# Design review: a minibinder for a bacterial polyketide cyclase

The target is a bacterial polyketide cyclase.

Target sequence: MHVYRSMILNAPIDAVWSAVRAFDGVDQWNPGVAAARMETGSATAVGSIRHLDIVDGAVFRETLLELSDVEHFYTYDIIDSPLPVQNYVSTHRFIPITHTNQTLGVWESRFDCARDLERDMETIVGDQIYIGGMTGLNTHLTGENHG

Starting binder: RRELLFANGFTAEALENEEYFYIFQQRFQQAIKEGKLEEIAEFFEIMEGVDDPDFRADVAALRGVDLRSPEGKERLRAVMAAYRRRLRARREAR

Predicted starting complex, target first:
């Protein structure tokens, strides 16, 4: 299964990347994350594991697989979560829109799940996590309330 | 992983599994958002059968609460979060 979402972020690439490049900084911008910490390693080191406490009481533990300060992306997997998925790999990428000095945020993943759960995964992963997270990131970067 | 049961097929025993509970919770919140009163009642019946006295008490306290109100949404989230934490603690103790 492939889940892909994108959103225009109302900030330049340097501001966006500065906000997101620390793997455990996600609780500063994502309203669904109550707390984040590095379980092992450091916030930008490949192989490091972050621990996320979600506001709904869920726990996600994720390994940083790749980070590029030049191409403005990071890739991670899930090693522990309540999601009924297997082989989850996700990339969060940011692309400058030079004409408007905005940023295109792209968040996508590939994973295995039961076929009858694919609509649930589009809603949970795509709409709630990816769009919801990037909406929160945009609010964090602009100081605007989006609802 | 086992095949997941869905809203109208969920059992109280299924909600002892963290993944099944996660899907159940997401579907319940969607049913509330869409105002599907018969489905909401079915979700309550399933939760009231769960073998966890604190969860059953919390669920009983949600009866009659406007779950679409900001206060109702927060109370529901807190109830679900507390039970999920107990599920995770039981798993880690094994």
């Amino acid at each position: 299964m492939h889940v892909y979402r994108s959103m225009i972020l109302n900030a330049p690439i340097d501001a966006v990347w500065s906000a997101v490049r620390a793997f455990d900084g996600v609780d500063q911008w994502n309203p669904g994350v109550a707390a984040a910490r590095m379980e092992t390693g450091s916030a930008t080191a490949v192989g490091s594991i972050r621990h996320l406490d979600i506001v709904d009481g869920a726990v996600f533990r994720e390994t940083l697989l790749e980070l590029s300060d030049v191409e403005h992306f990071y890739t991670y997997d899930i090693i522990d979560s309540p999601l009924p998925v297997q082989n989850y790999v996700s990339t969060h990428r940011f692309i400058p829109i030079t004409h408007t000095n905005q940023t295109l945020g792209v968040w996508e993943s590939r994973f295995d799940c039961a076929r009858d759960l694919e609509r649930d995964m589009e809603t949970i992963v795509g709409d709630q996590i990816y769009i919801g997270g990037m909406t929160g990131l945009n609010t964090h970067l602009t100081g605007e309330n989006h609802g | 992983r086992r095949e997941l049961l869905f809203a109208n097929g969920f059992t109280a025993e299924a909600l002892e599994n963290e993944e099944y509970f996660y899907i159940f919770q997401q579907r319940f919140q969607q049913a509330i958002k869409e105002g599907k009163l018969e489905e909401i009642a079915e979700f309550f019946e399933i939760m009231e059968g769960v073998d966890d006295p604190d969860f059953r008490a919390d669920v009983a306290a949600l009866r009659g609460v406007d779950l679409r109100s900001p206060e109702g949404k927060e109370r529901l989230r807190a109830v679900m979060a507390a039970y999920r934490r107990r599920l995770r603690a039981r798993r880690e103790a094994r």

All structures and outcomes here are computed rather than measured, with each effect inferred by comparing predicted interfaces.

## Ile23Leu

The first step makes the replacement Ile23Leu in the binder's third helix, and the design ranks lower than the start. Isoleucine rests against the target's Pro84 and Asp120, whereas leucine reaches only Pro84. Binder Tyr22 gains a contact with target Ala58, but this does not compensate. The two side chains are equal in size, so the position of the branch probably matters.

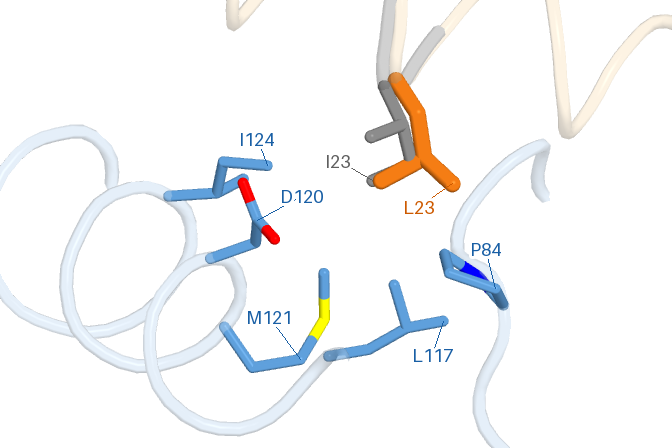
Ile23Leu, with the old side chain in gray, the new one in orange, and target Pro84, Leu117, Asp120, Met121 and Ile124 in blue. In every panel, a dashed line is a polar contact in that particular model; some don't hold up in repeat predictions, and the text doesn't count them.

## Glu19Asp

Glu19Asp, a turn earlier in the same helix, also ranks lower. Glutamate lies along the target loop of Pro82, Leu83 and Pro84, while aspartate keeps only Pro84. The binder shifts, bringing its Tyr20 to target Asp116 and Leu117, but drawing its Glu18 off target Pro82 and its Arg84 off target Gly57 and Ala58. Since the charge is unchanged, the shorter reach is the likely cause.

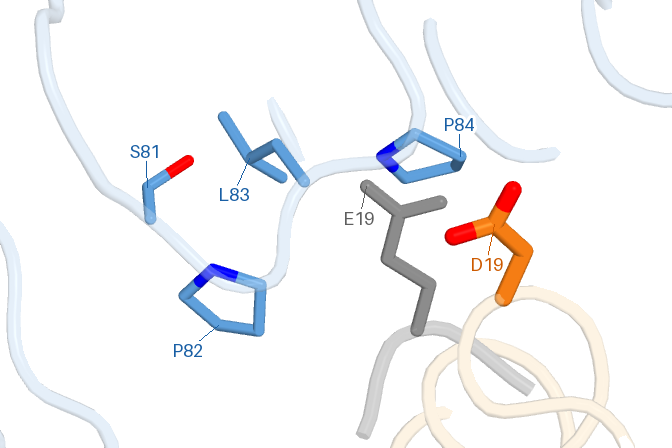
Glu19Asp beside target Ser81, Pro82, Leu83 and Pro84.

## Phe6Ile

With Phe6Ile in the binder's first helix, the ranking stays about level, and the start remains the running best. The phenyl ring touches target Leu117, while isoleucine finds no lasting partner. That hydrophobic contact appears to contribute little.

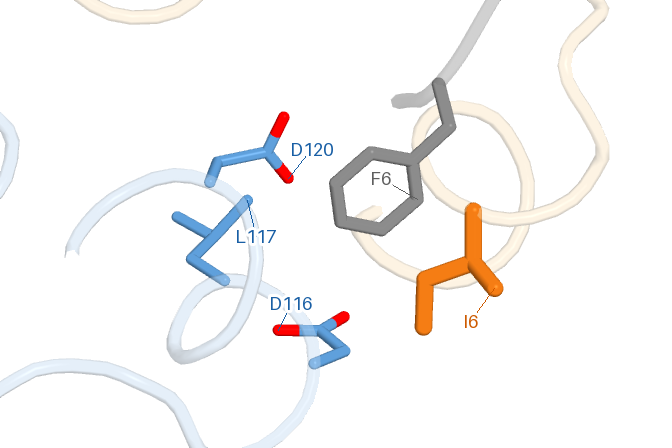
Phe6Ile with target Asp116, Leu117 and Asp120.

## Ile23Tyr/Gln26Glu/Arg84Gln

The combination Ile23Tyr/Gln26Glu/Arg84Gln ranks far lower. In the running best, binder Ile23 meets target Pro84 and Asp120, and binder Gln26 meets target Ile124. Arg84, in the binder's sixth helix, hydrogen-bonds to the target backbone at Asp56 and lies over Gly57 and Ala58. The variant cannot be placed reliably, so its contacts are unknown. A bulky ring and a more negative charge facing an acidic surface are both plausible costs, but neither is isolated.

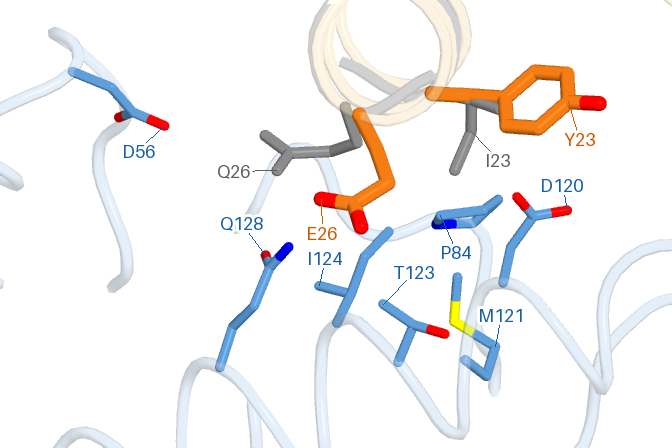
Ile23Tyr/Gln26Glu overlaid on the earlier design's pose, with target residues including Pro84, Asp120, Ile124 and Gln128.

## Glu19Tyr

Glu19Tyr places an aromatic ring in the binder's third helix, and the result ranks far lower. Tyrosine touches the same target residues as glutamate, Pro82, Leu83 and Pro84, so the contacts do not explain the drop. Together with the aspartate result, it suggests that both the shape and the charge of glutamate suit this site.

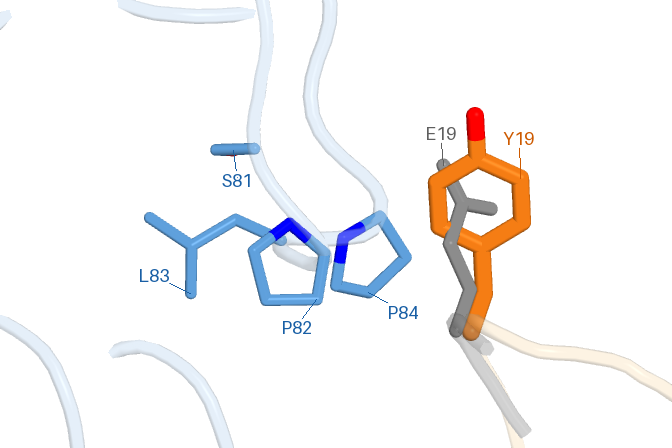
Glu19Tyr alongside target Ser81 through Pro84.

## Tyr22Leu/Arg84Met/Arg85Ile

Changing the third and sixth helices together with Tyr22Leu/Arg84Met/Arg85Ile leaves the design ranked far lower. Binder Tyr22 normally spans the target's Pro82 and Leu83 in the loop and Ile124 in a helix, while binder Arg85 has no persistent contact. The prediction yields no trustworthy arrangement for the variant. Leucine may be too short to span that gap, and methionine cannot donate arginine's hydrogen bond to target Asp56, but their shares cannot be separated.

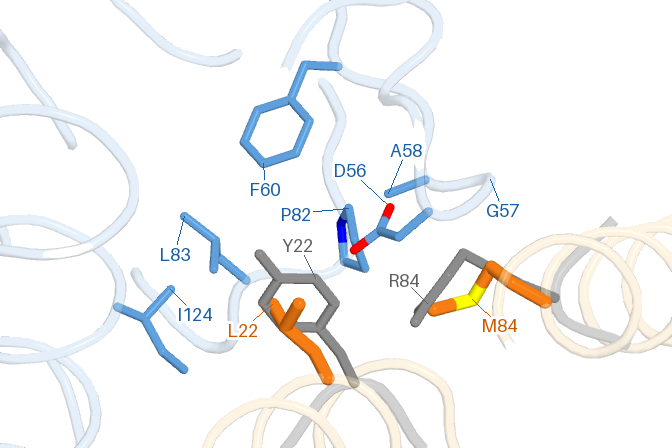
Tyr22Leu/Arg84Met with target residues including Asp56, Gly57, Pro82, Leu83 and Ile124.

## Glu19Pro/Ala81Leu/Arg84Met

Glu19Pro/Ala81Leu/Arg84Met ranks lower than the running best. Binder Pro19 keeps the target's Pro82 and Pro84 but misses Leu83. In the sixth helix, binder Leu81 settles against target Asp56 and Gly57, which alanine only grazes, while binder Met84 retains just Gly57 and loses the backbone hydrogen bond. Elsewhere, binder Tyr22 and Ile23 gain target Ala58 and Met121 respectively, and binder Arg77 leaves target Val55. The added packing seems insufficient to cover the losses.

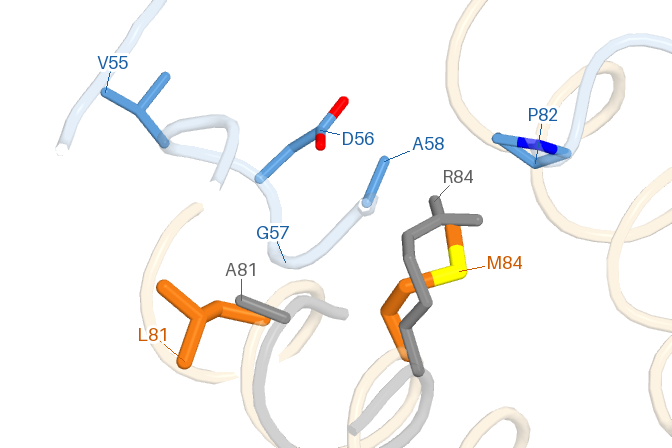
Ala81Leu/Arg84Met near target Val55, Asp56, Gly57, Ala58 and Pro82.

## Leu4Val

Leu4Val, in the binder's first helix, leaves the ranking essentially unchanged and is not kept. Neither side chain holds a contact with the target. A hydrogen bond appears between binder Arg77 and the backbone of target Val55, without evident benefit.

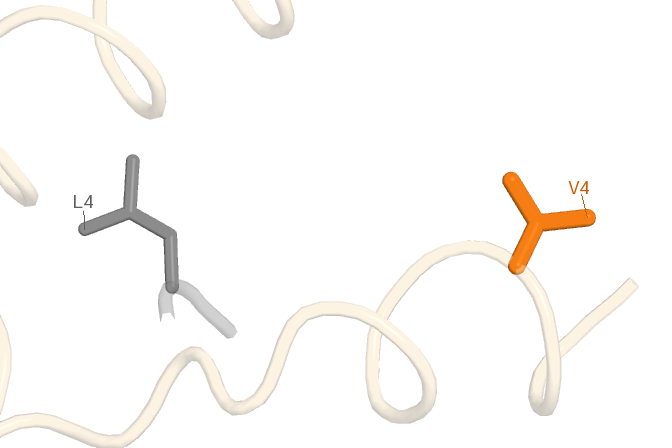
Leu4Val, with the old binder overlaid on the new pose and no target residue near enough to draw.

## Glu18Asp/Ile23Lys/Gln25Phe

The third-helix replacements Glu18Asp/Ile23Lys/Gln25Phe rank far lower. Beforehand, binder Glu18 leans on target Pro82, binder Ile23 on target Pro84 and Asp120, and binder Gln25 brushes target Asp56. Afterwards the binder's placement is too uncertain to interpret. Lysine might seem a natural partner for target Asp120, but burying its charge in place of a hydrophobic side chain could be costly. Either accompanying replacement may also contribute.

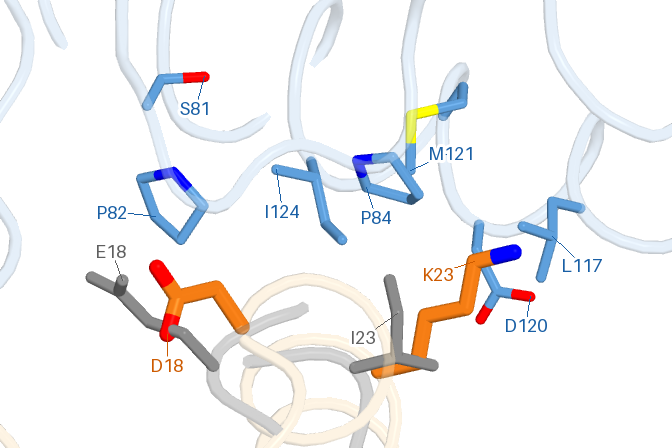
Glu18Asp/Ile23Lys overlaid on the earlier design's pose, with target residues including Pro82, Pro84, Leu117 and Asp120.

## Arg27Gln

On its own, Arg27Gln sends the design far lower in rank. This third-helix arginine forms a salt bridge with Asp120 on the target's helix. Glutamine still hydrogen-bonds to that aspartate but carries no charge, which suggests that the site needs a positive partner and that a neutral donor is a poor substitute.

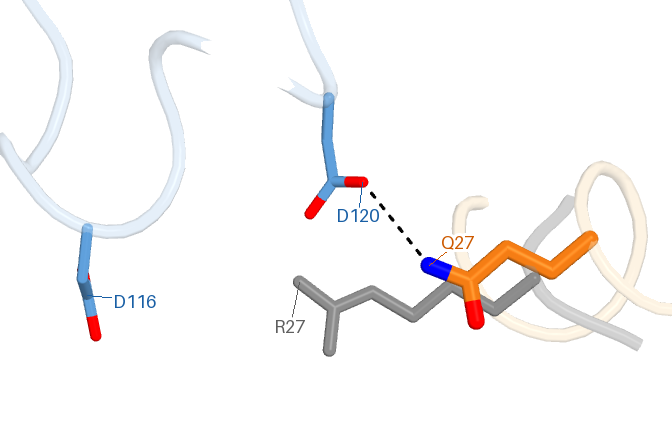
Arg27Gln with target Asp116 and Asp120.

## Lys73Ala

Lys73Ala, in the binder's sixth helix, ranks higher and replaces the start as the running best. Neither residue makes a stable contact with the target, so contacts offer no explanation. Alanine favors helices and may steady this one, though that is only an inference.

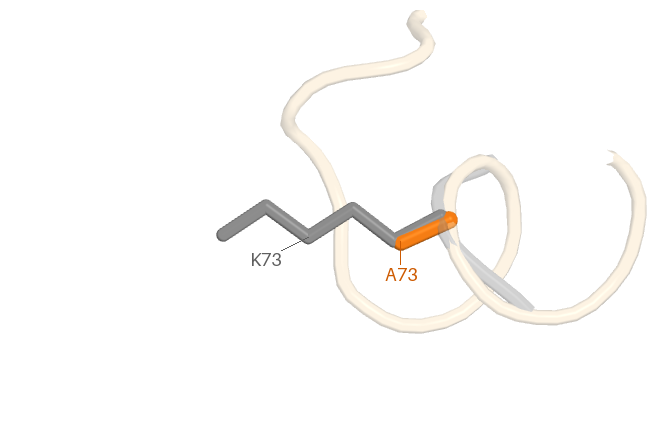
Lys73Ala, with no target residue close enough to be shown.

## Gln26His/Gln29Lys/Gln30Arg

Added to the Ala73 design, Gln26His/Gln29Lys/Gln30Arg ranks higher, and all three third-helix replacements are carried forward. Binder Gln26 touches target Ile124 and hydrogen-bonds to target Gln128, whereas histidine lies across the target's Asp120, Thr123 and Ile124. Binder Arg30 adds a salt bridge to target Asp120 where glutamine has no regular partner, despite sitting near the like charge of target Arg119.

Binder position 29 stays out of steady contact, and binder Ile23 gains target Leu117. Broader coverage of the target helix and the extra charge pairing probably help, but no single replacement can be credited.

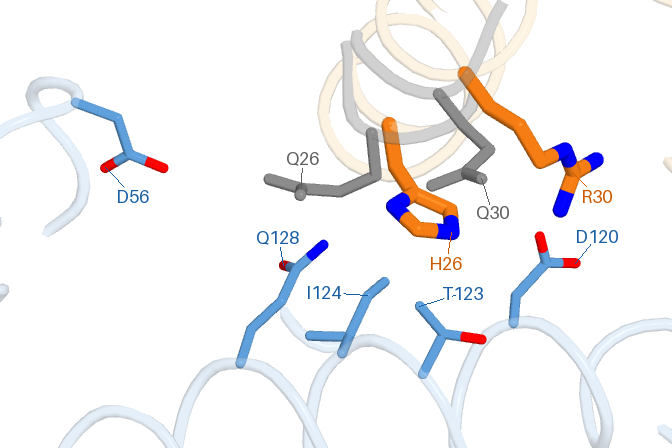
Gln26His/Gln30Arg with target residues including Asp120, Thr123, Ile124 and Gln128.

## Arg88Ile

The design ranks lower with Arg88Ile in the binder's sixth helix. Arginine lies against target Val59 and pairs with target Asp80, both in strands, while isoleucine only skims the target's Gly57 and Val59. Binder Arg91 loses its own salt bridge to that aspartate too. The likely costs are looser packing and an acidic target residue left without a positive partner.

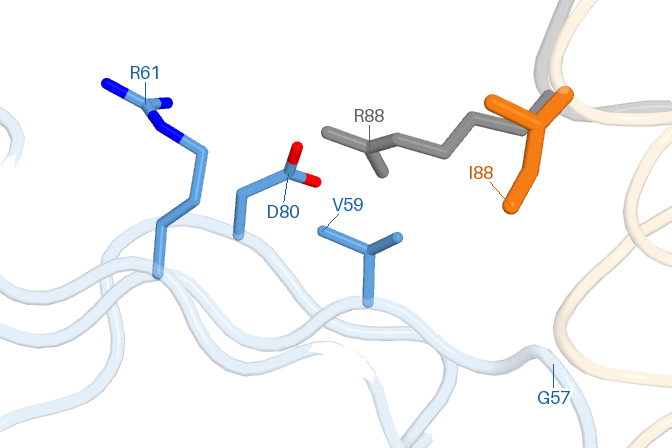
Arg88Ile near target Gly57, Val59, Arg61 and Asp80.

## Tyr22Arg

Tyr22Arg, in the binder's third helix, ranks far lower than the running best. Tyrosine covers the nonpolar patch formed by target Pro82, Leu83 and Ile124, and with arginine the model finds no dependable binding position. A flexible, charged side chain probably cannot stand in for a flat ring on this surface.

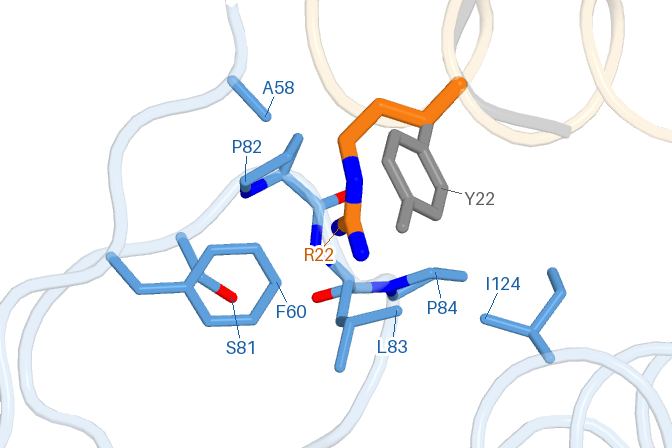
Tyr22Arg overlaid on the earlier design's pose, with target residues including Phe60, Pro82, Leu83 and Ile124.

## Glu18Arg

Reversing a third-helix charge with Glu18Arg gives a design that ranks higher and becomes the running best. Glutamate at this stage only brushes target Pro82, whereas arginine rests on it and forms a salt bridge with target Asp80. Binder Arg88 and Arg91 give up their bridges to that aspartate, so its partner can apparently come from either helix.

Binder Ala81 also gains a hydrogen bond between its backbone and that of target Asp56, while binder Arg77 trades a hydrogen bond to the target's Val55 backbone for packing against Val55 and Asp56. Placing a positive charge near target Asp80 is the simplest explanation for the gain.

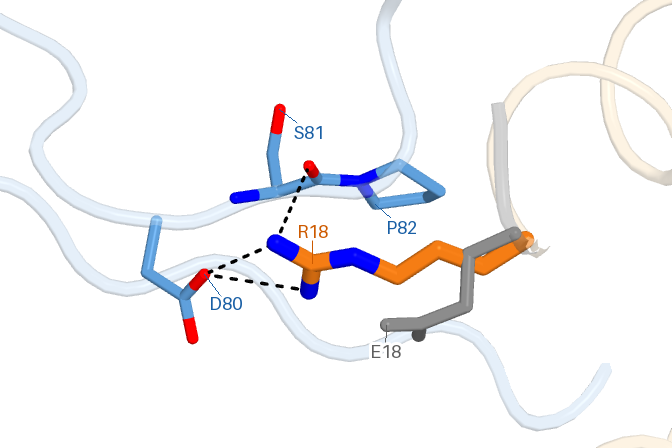
Glu18Arg beside target Asp80, Ser81 and Pro82.

## His26Tyr/Ala73Lys/Arg84Met

His26Tyr/Ala73Lys/Arg84Met ranks lower and is not kept. Binder Tyr26 hydrogen-bonds to target Thr123 and touches target Ile124, but lacks histidine's contact with target Asp120 and the hydrogen bond that histidine now makes to target Gln128. Binder Lys73 undoes an earlier gain and still has no partner. Binder Met84 keeps only target Gly57, losing Ala58 and both the backbone hydrogen bond and a salt bridge to Asp56.

Binder Arg30 and Ile23 also part from target Asp120 and Leu117 respectively. New contacts along the sixth helix, including binder Arg88 with target Asp80, do not make up the difference. Any of the three replacements could contribute.

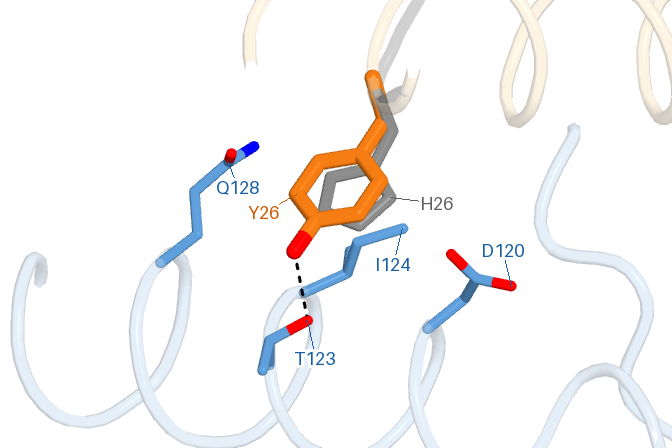
His26Tyr with target Asp120, Thr123, Ile124 and Gln128.

## Glu18Arg/Gln26His/Gln29Lys/Gln30Arg/Lys73Ala

The best design overall carries these five replacements. It ranks far higher than the start, and its interface is predicted with confidence.

Final binder: RRELLFANGFTAEALENREYFYIFQHRFKRAIKEGKLEEIAEFFEIMEGVDDPDFRADVAALRGVDLRSPEGAERLRAVMAAYRRRLRARREAR

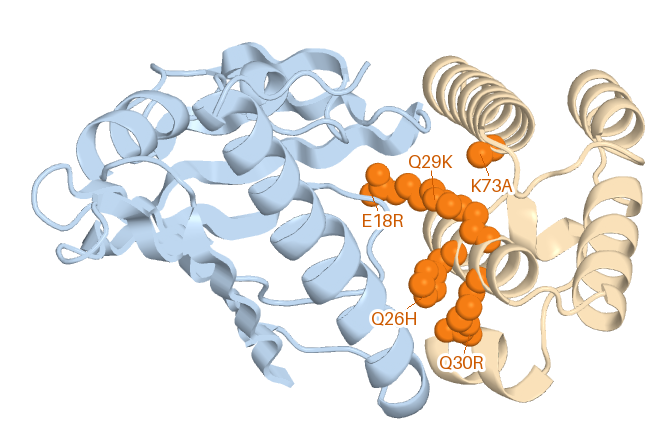
The final complex, with the target in pale blue, the binder in pale orange and the side chains that differ from the start as orange spheres.

## What this target wants from a binder

The predictions favor a third helix that packs closely against the target's Pro82 to Pro84 loop and the helix bearing Ile124. On the binder, this means an aromatic Tyr22, a branched hydrophobic Ile23 and the full length of Glu19. Every alternative tried at these positions ranks lower, even the conservative Ile23Leu and Glu19Asp.

Around that center, they favor positive side chains facing the target's aspartates. Binder Arg27 with target Asp120 and binder Arg18 with target Asp80 are each supported by a single replacement, as is the long Arg88, which lies on target Val59. Binder His26 and Arg30 are favored as part of a group with Lys29. Binder Arg84 appears worth keeping for its bonds to target Asp56, although it is only ever replaced alongside other residues.

Binder positions 4 and 6 tolerate the smaller hydrophobic residues tried, and alanine is preferred to lysine at 73. For predicted binding, the changes to avoid are a charge in place of the binder's Tyr22, reshaped side chains at 19 or 23, and neutral replacements for the arginines at 27, 88 and probably 84.